# Mutations in a minibinder against a putative phosphopantetheinyl transferase

The target was a putative phosphopantetheinyl transferase from Flavobacteriaceae.

Target sequence: MPIAIQEKIQRYKNWEDAHTSLVGKLLLIQGLKDIGLPTIDLSILKYNQYGRPYISKKIDFNISHTQTLVMCAINTNGDVGIDVEKINPIDKTDFYDCWTPKETEVIYKDTTDYYTFYNYWTKKEALVKAIGDGLNIPLKNIEISGSQATVVNHGKWYLKEISLSEKYTAHIATKEPYNSPIVLIQKHYL

Starting binder sequence: MREAIRVLRERYRDENGNDKAPLMIIYAVFYDPDGPSFEEIIENLIEEAETGEPDGSEETVTII

Here is the predicted structure of the unmutated complex.
Amino acid sequence: MPIAIQEKIQRYKNWEDAHTSLVGKLLLIQGLKDIGLPTIDLSILKYNQYGRPYISKKIDFNISHTQTLVMCAINTNGDVGIDVEKINPIDKTDFYDCWTPKETEVIYKDTTDYYTFYNYWTKKEALVKAIGDGLNIPLKNIEISGSQATVVNHGKWYLKEISLSEKYTAHIATKEPYNSPIVLIQKHYL
Amino acid sequence: MREAIRVLRERYRDENGNDKAPLMIIYAVFYDPDGPSFEEIIENLIEEAETGEPDGSEETVTII
């Protein structure tokens, strides 16, 4: 591939990443206004030792996106992680190291079942993002049991599916059970 | 501020104006390749953030 074409592709990826990053920050600003913490420059952000942004012990947020969807979750009751994926055919055999033995059995039972793969994937990615420990959590060290997970060296965490459409799977992860209202705001620009 | 969020916050405030119970807000913005550009979406989100008025998106609010 010619260097000029490679540079054009990289500039397009950088432009796309910048726009989805900006959309995520704008959603965060709106969400903070909605919970009574208005800010326009996000100067209230703090960062843990791995560079994960957060607000406080009580108020946390997390952002996830695909090529066609940007999500921002804001929790007024502790940590939150969110992950969303568009369900597409992939070669699942590239991901054997991500699963416990029981999960492997379920995920690979039907080679054409991509929903189950992304369902587990988004659960584990939401957990990793909620913990905010960077690259230090092997996915096989996360054992999922229903709406709960046990994470080696990080204890028990809680999961909830966010239903969007049949094209996506999305989950949130929290350190404490979350039994209060979740307001899901879906915006379509047609 | 969306009316549903306003109602929930009013229902869950204590006598000092502090929230009595947790609230989680999740925004999802869908991009349609045949629809407005990212620049148009960003402009609409900025305008909504500055004015508080709903933009021209189709918006669905669900309480889970």
């Amino acid at each position: 591939m010619p260097i000029a074409i490679q540079e054009k592709i990289q500039r397009y990826k950088n432009w796309e990443d910048a726009h989805t990053s900006l959309v995520g920050k704008l959603l965060l600003i709106q969400g903070l206004k909605d919970i009574g913490l208005p800010t326009i420059d996000l100067s209230i952000l703090k960062y843990n030792q791995y560079g994960r942004p957060y607000i406080s012990k009580k108020i946390d947020f997390n952002i996830s996106h695909t090529q066609t969807l940007v999500m921002c979750a804001i929790n007024t009751n502790g940590d939150v992680g969110i992950d969303v994926e568009k369900i597409n055919p992939i070669d699942k055999t590239d991901f054997y190291d991500c699963w416990t033995p029981k999960e492997t059995e379920v995920i690979y039972k039907d080679t054409t079942d991509y929903y189950t793969f992304y369902n587990y994937w988004t659960k584990k990615e939401a957990l990793v993002k909620a913990i905010g420990d960077g690259l230090n959590i092997p996915l096989k060290n996360i054992e999922i049991s229903g709406s709960q997970a046990t994470v080696v060296n990080h204890g028990k965490w809680y999961l909830k599916e966010i239903s969007l459409s049949e094209k996506y799977t999305a989950h949130i992860a929290t350190k404490e059970p979350y039994n209060s209202p979740i307001v899901l705001i879906q915006k379509h620009y047609l | 501020m969306r009316e549903a969020i306003r109602v929930l916050r009013e229902r869950y405030r204590d006598e000092n104006g502090n929230d009595k119970a947790p609230l989680m807000i999740i925004y999802a913005v869908f991009y349609d390749p045949d629809g407005p550009s990212f620049e148009e979406i960003i402009e609409n989100l900025i305008e909504e953030a500055e004015t508080g008025e709903p933009d021209g998106s189709e918006e669905t609010v669900t309480i889970i």

Every structure and binding outcome here came from prediction rather than measurement.

## Trial 1: I64L

I64L changed the binder's last residue, in strand 2, which lay against target I182 and L184. The variant's predicted affinity was maintained, and the starting design remained the parent sequence. Leucine kept both contacts and reached target I162, suggesting that either hydrophobic shape fitted.

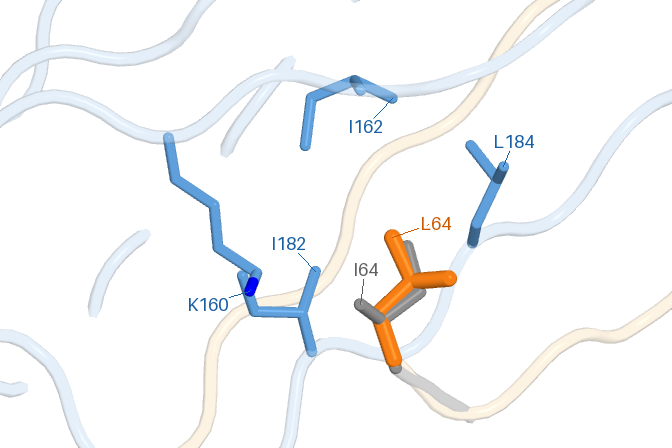
I64L near target K160, I162, I182 and L184, with the old side chain gray, the new one orange and target residues blue. In every panel, a dashed line is a polar contact in that particular model; the description keeps to bonds found in a majority of the models.

## Trial 2: E59T

E59T replaced a strand 2 glutamate that touched target I185 and formed a salt bridge with K187. With this mutation, engagement was predicted to be preserved. Threonine lost both interactions and simply rested against K187, so the salt bridge was probably dispensable.

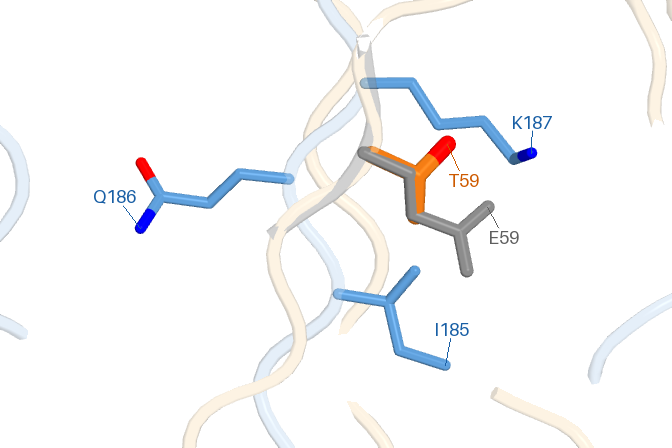
E59T beside target I185, Q186 and K187.

## Trial 3: F30M/E50Q

F30M/E50Q altered strand 1, where F30 contacted target L69, L164, Y168, Q186 and H188, and helix 2, where E50 grazed target K33. Versus the parent sequence, the pair was predicted to bind about equally well. Methionine retained L69, Y168 and H188, apparently enough packing, while Q50 made no steady contact.

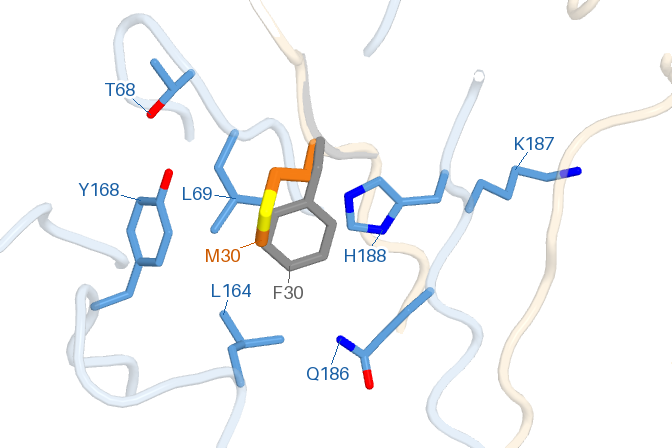
F30M among target L69, L164, Y168, Q186 and H188.

## Trial 4: F30H

F30H put a smaller, polar ring in the same site. The modeled complex suggested no real change in binding. Histidine lost target L164 and Y168 but kept L69 and H188 and hydrogen-bonded to Q186. Its backbone bond to target K187 survived and may have mattered more than ring size.

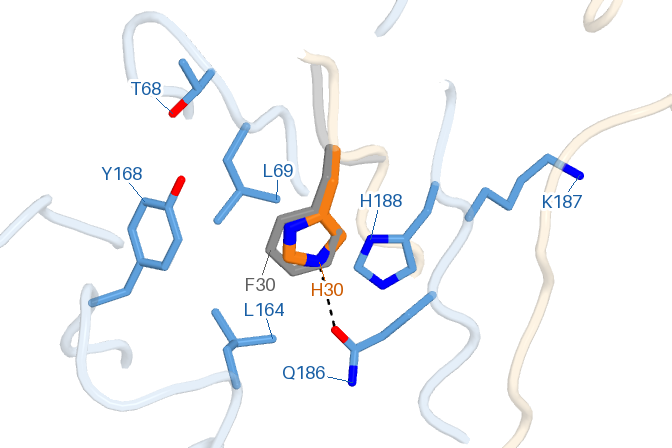
F30H among target L69, Q186, K187 and H188.

## Trial 5: V29I

V29I enlarged a strand 1 residue nestled against target L27, K187 and Y189. Carrying it, the binder was essentially unchanged in predicted binding. Isoleucine made the same contacts, so the extra carbon seemed to add little.

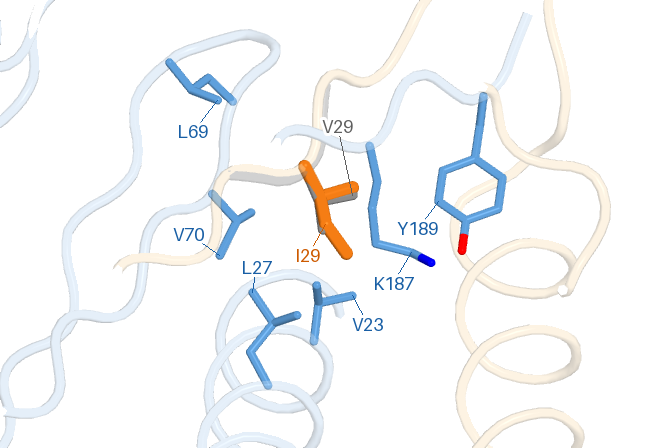
V29I beside target L27, K187 and Y189.

## Trial 6: M1E/R9V

M1E/R9V changed the first residue, which had no steady target contact, and a helix 1 arginine hydrogen-bonded to the backbone of target D34 and I35. Predicted affinity held level. E1 stayed free and V9 lay against D34 and I35, suggesting that those hydrogen bonds were not essential.

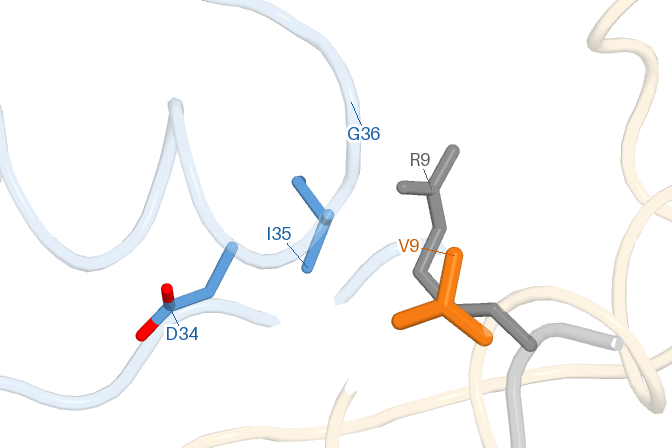
R9V beside target D34, I35 and G36.

## Trial 7: E59F

E59F put an aromatic ring in place of the glutamate that met target I185 and K187. With it, engagement was expected to stay about the same. Phenylalanine touched both without a salt bridge, again implying that this position did not need a charge.

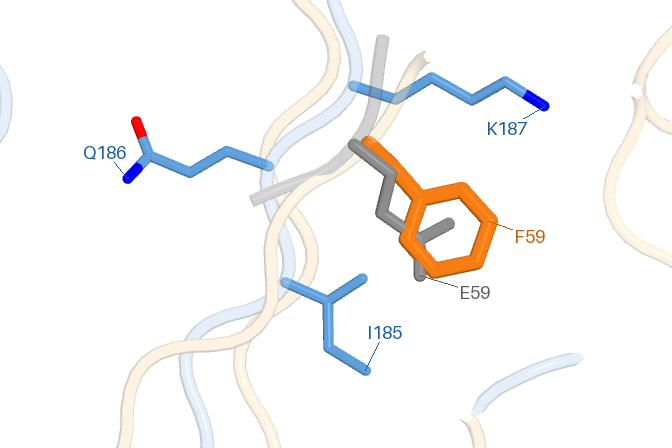
E59F beside target I185, Q186 and K187.

## Trial 8: V29E/I42F

V29E/I42F replaced the valine beside target L27, K187 and Y189 and a helix 2 isoleucine that contacted target H19, L22, V23 and L26. Versus the parent sequence, the pair was predicted to bind worse and was dropped.

E29 hydrogen-bonded to Y189 but lost its packing against K187, and F42 kept only L22 and L26. Burying a carboxylate beside a leucine is usually costly, and a rigid ring may have fitted the target helix poorly. Neither mutation was tried alone, so either or both could have been responsible.

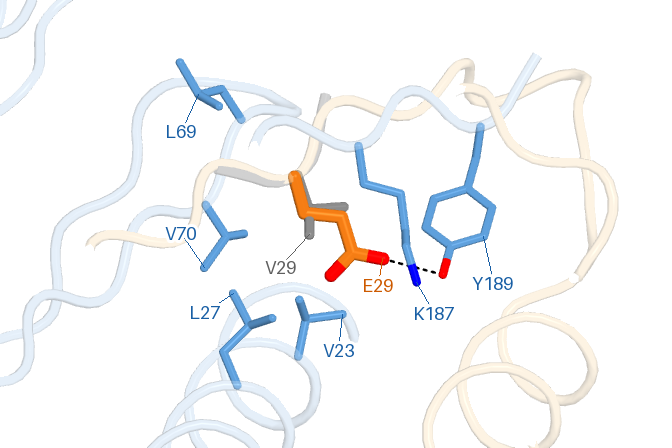
V29E beside target L27, K187 and Y189.

## Trial 9: A28K

A28K lengthened a strand 1 residue touching target M71 and Q186. The model suggested that binding was about the same. Lysine additionally reached target L164 and L184 and hydrogen-bonded to Q186, gains perhaps offset by the cost of shielding its charge from water.

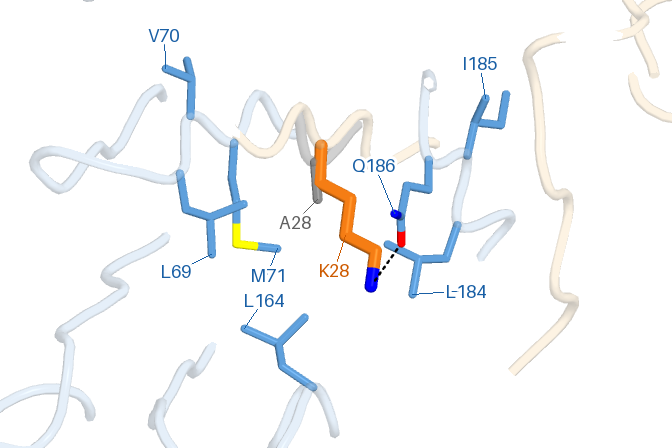
A28K among target M71, L164, L184 and Q186.

## Trial 10: R9N

R9N shortened the side chain that bonded to the backbone of target D34 and I35. Carrying it, the binder matched the parent sequence in predicted binding. Asparagine only brushed those residues, which, like the valine result, suggested that position 9 contributed little.

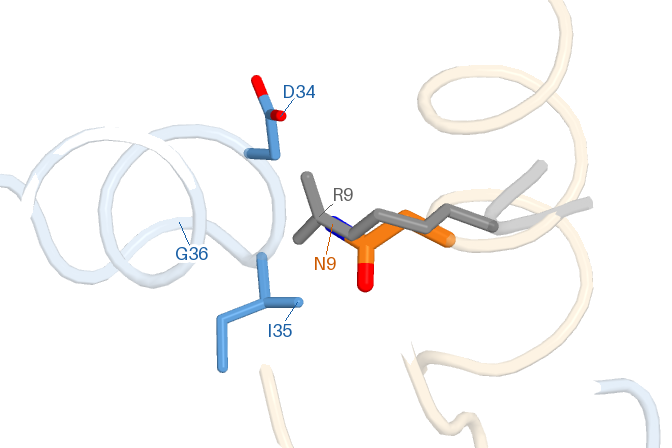
R9N beside target D34, I35 and G36.

## Trial 11: E48R

E48R reversed the charge of a helix 2 residue salt-bridged to target K187. The variant's predicted affinity was maintained. Arginine left two positive charges close together, and the contacts did not explain why this was tolerated.

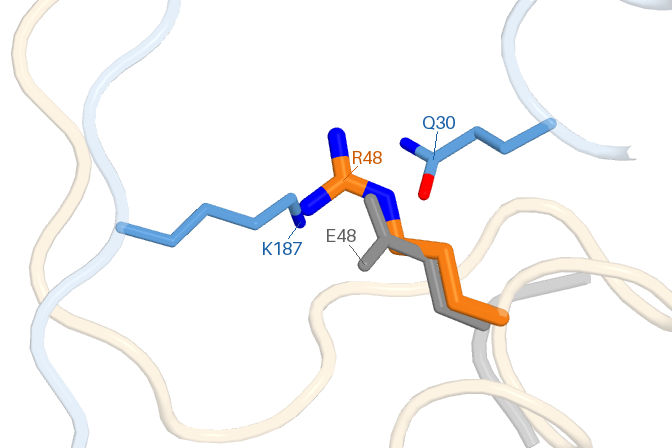
E48R beside target Q30 and K187.

## Trial 12: D55V

D55V, still made on the starting sequence, removed a loop aspartate that salt-bridged to target K187 and hydrogen-bonded to Y189. With this mutation, engagement was predicted to be enhanced, and D55V entered the parent sequence.

Valine itself only grazed Y189. However, binder F30 gained a backbone hydrogen bond with Y189, and binder Y31 gained interactions with target T68 and L69. The benefit may have been indirect, through better seating of strand 1, although that F30 bond had also appeared in variants that did not improve.

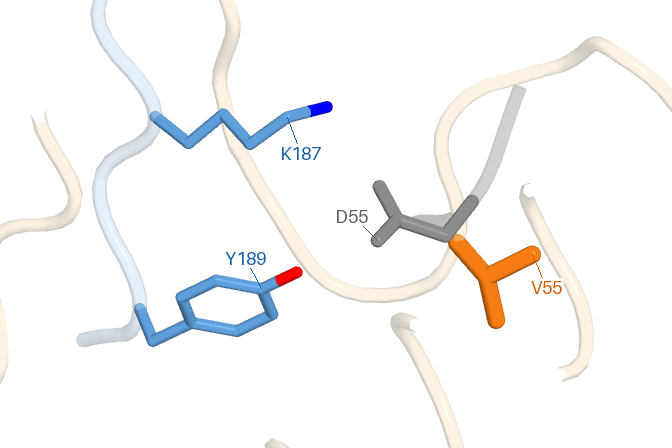
D55V beside target K187 and Y189.

## Trial 13: F30Y

F30Y added a hydroxyl to the ring lying among target L69, L164, Y168, Q186 and H188. Versus the new parent sequence, it was predicted to bind about equally well and was not kept. Tyrosine lost L164 and hydrogen-bonded to Q186. As with methionine and histidine, the site appeared accommodating.

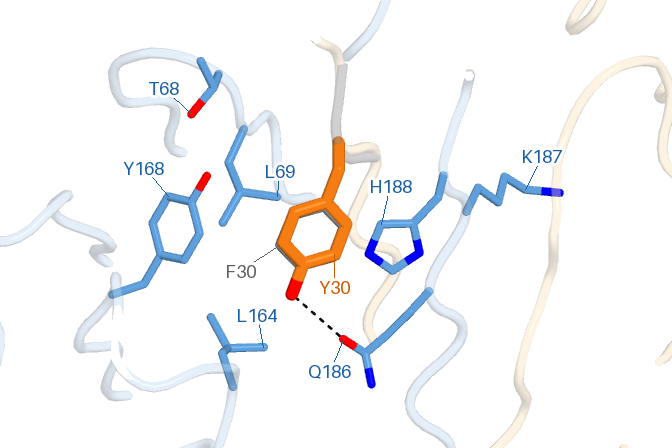
F30Y among target L69, L164, Y168, Q186 and H188.

## Trial 14: I5Q

I5Q put a polar side chain in helix 1, where isoleucine touched target D34 and I185. The modeled complex suggested tighter binding, and I5Q was carried forward with D55V.

Glutamine kept only D34, but binder A4 now met I185 and binder R2 hydrogen-bonded to target Q30. An amide plausibly suited the acidic neighbor better, and the helix may have settled differently.

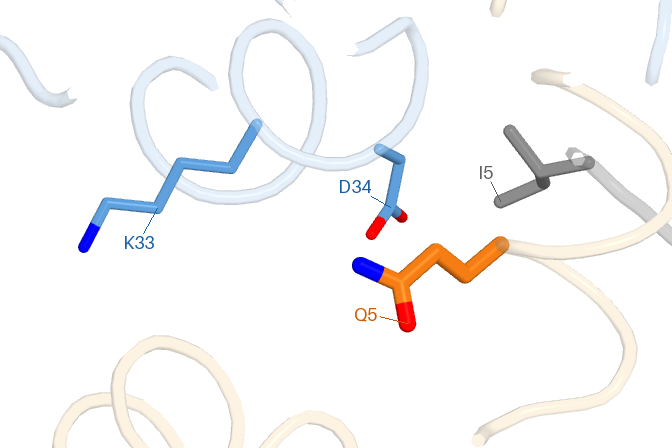
I5Q beside target K33 and D34, with the old binder laid onto the new pose.

## Trial 15: A49I

A49I enlarged a helix 2 alanine that scarcely reached target Q30 and K33. Carrying it, the binder was improved in predicted binding, so A49I joined the parent sequence. Isoleucine packed against target L26, I29 and Q30, and its backbone hydrogen-bonded to K33. It probably covered a partly hydrophobic patch that alanine had left open.

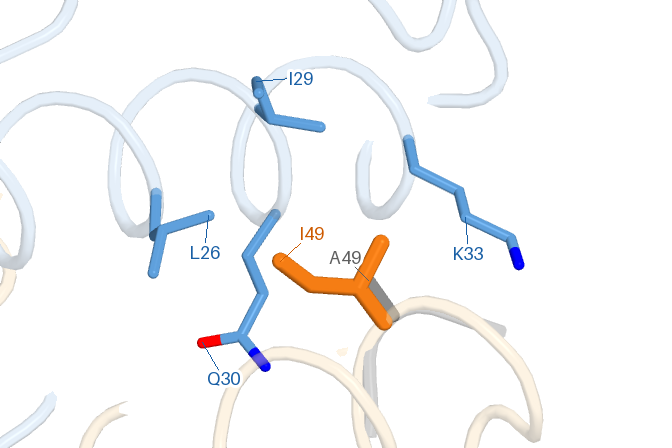
A49I beside target L26, I29, Q30 and K33.

## Trial 16: R13M

R13M removed the charge of a loop residue in light contact with target I35 and G36. Predicted affinity was maintained, and the parent sequence kept arginine. Methionine was just as peripheral, which likely explained the result.

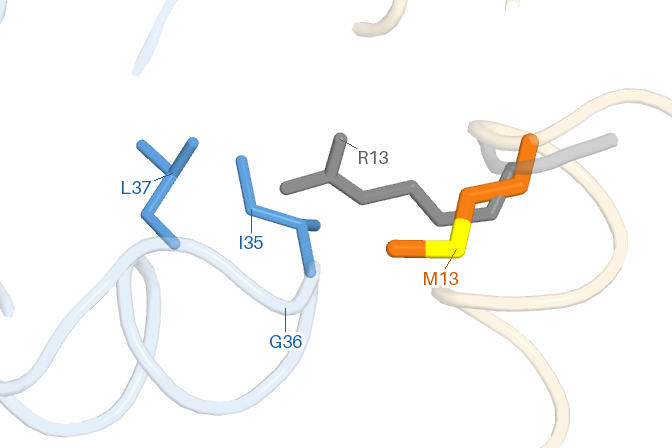
R13M beside target I35, G36 and L37.

## Trial 17: D19L/I25L

D19L/I25L changed a loop aspartate with no steady target contact and a strand 1 isoleucine lying against target I35 and I74. With both mutations, engagement was predicted to be enhanced, and both were kept.

L19 reached I35. L25 retained its backbone bond to I74 while its side chain contacted target G31, I35, V183 and I185. Together they seemed to extend a hydrophobic cluster around I35, though neither could be credited alone.

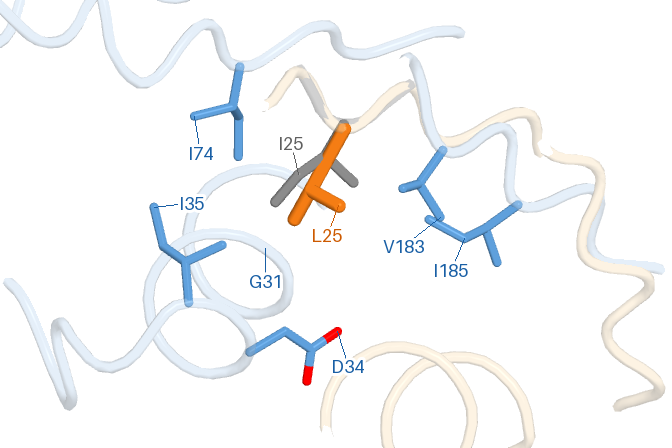
I25L among target G31, I35, I74, V183 and I185.

## The design with I5Q/D19L/I25L/A49I/D55V

The best design overall carried I5Q/D19L/I25L/A49I/D55V. It was predicted to bind far better than the start, with a confidently modeled interface.

Final binder sequence: MREAQRVLRERYRDENGNLKAPLMLIYAVFYDPDGPSFEEIIENLIEEIETGEPVGSEETVTII

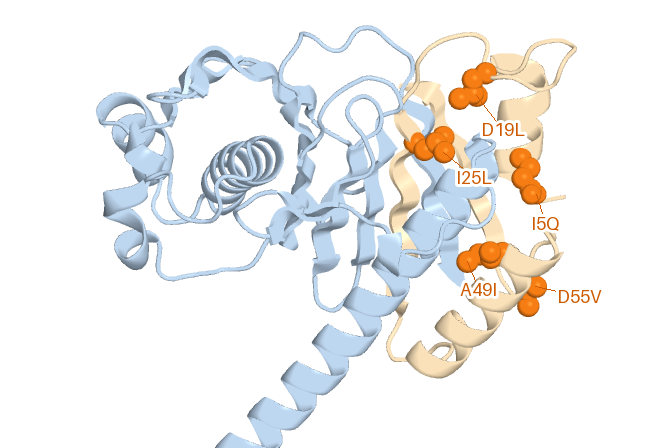
The whole final complex, with the target pale blue, the binder pale orange and side chains that differ from the start as orange spheres.

## What this target wants from a binder

The predictions favored a binder that paired with the target's strands. Binder residues 24–31 made backbone hydrogen bonds along target T68–I74 on one side and P181–K187 on the other, while strand 2 ran along target I182–H188. Hydrophobic binder residues M24, L25, I26, Y27 and V29 supplied packing around this backbone framework.

Against the target's helical surface, the favored design placed nonpolar F38, I42, L45 and I46, and isoleucine outperformed alanine at binder position 49. The predictions also favored polar glutamine at 5, valine over aspartate at 55, and leucines together at 19 and 25.

Binder positions 9, 30 and 59 accepted varied chemistry, and no single salt bridge to target K187 appeared necessary. The combination to avoid was a negative charge at binder position 29 with a bulky aromatic ring at 42, where the predictions favored keeping branched aliphatic side chains.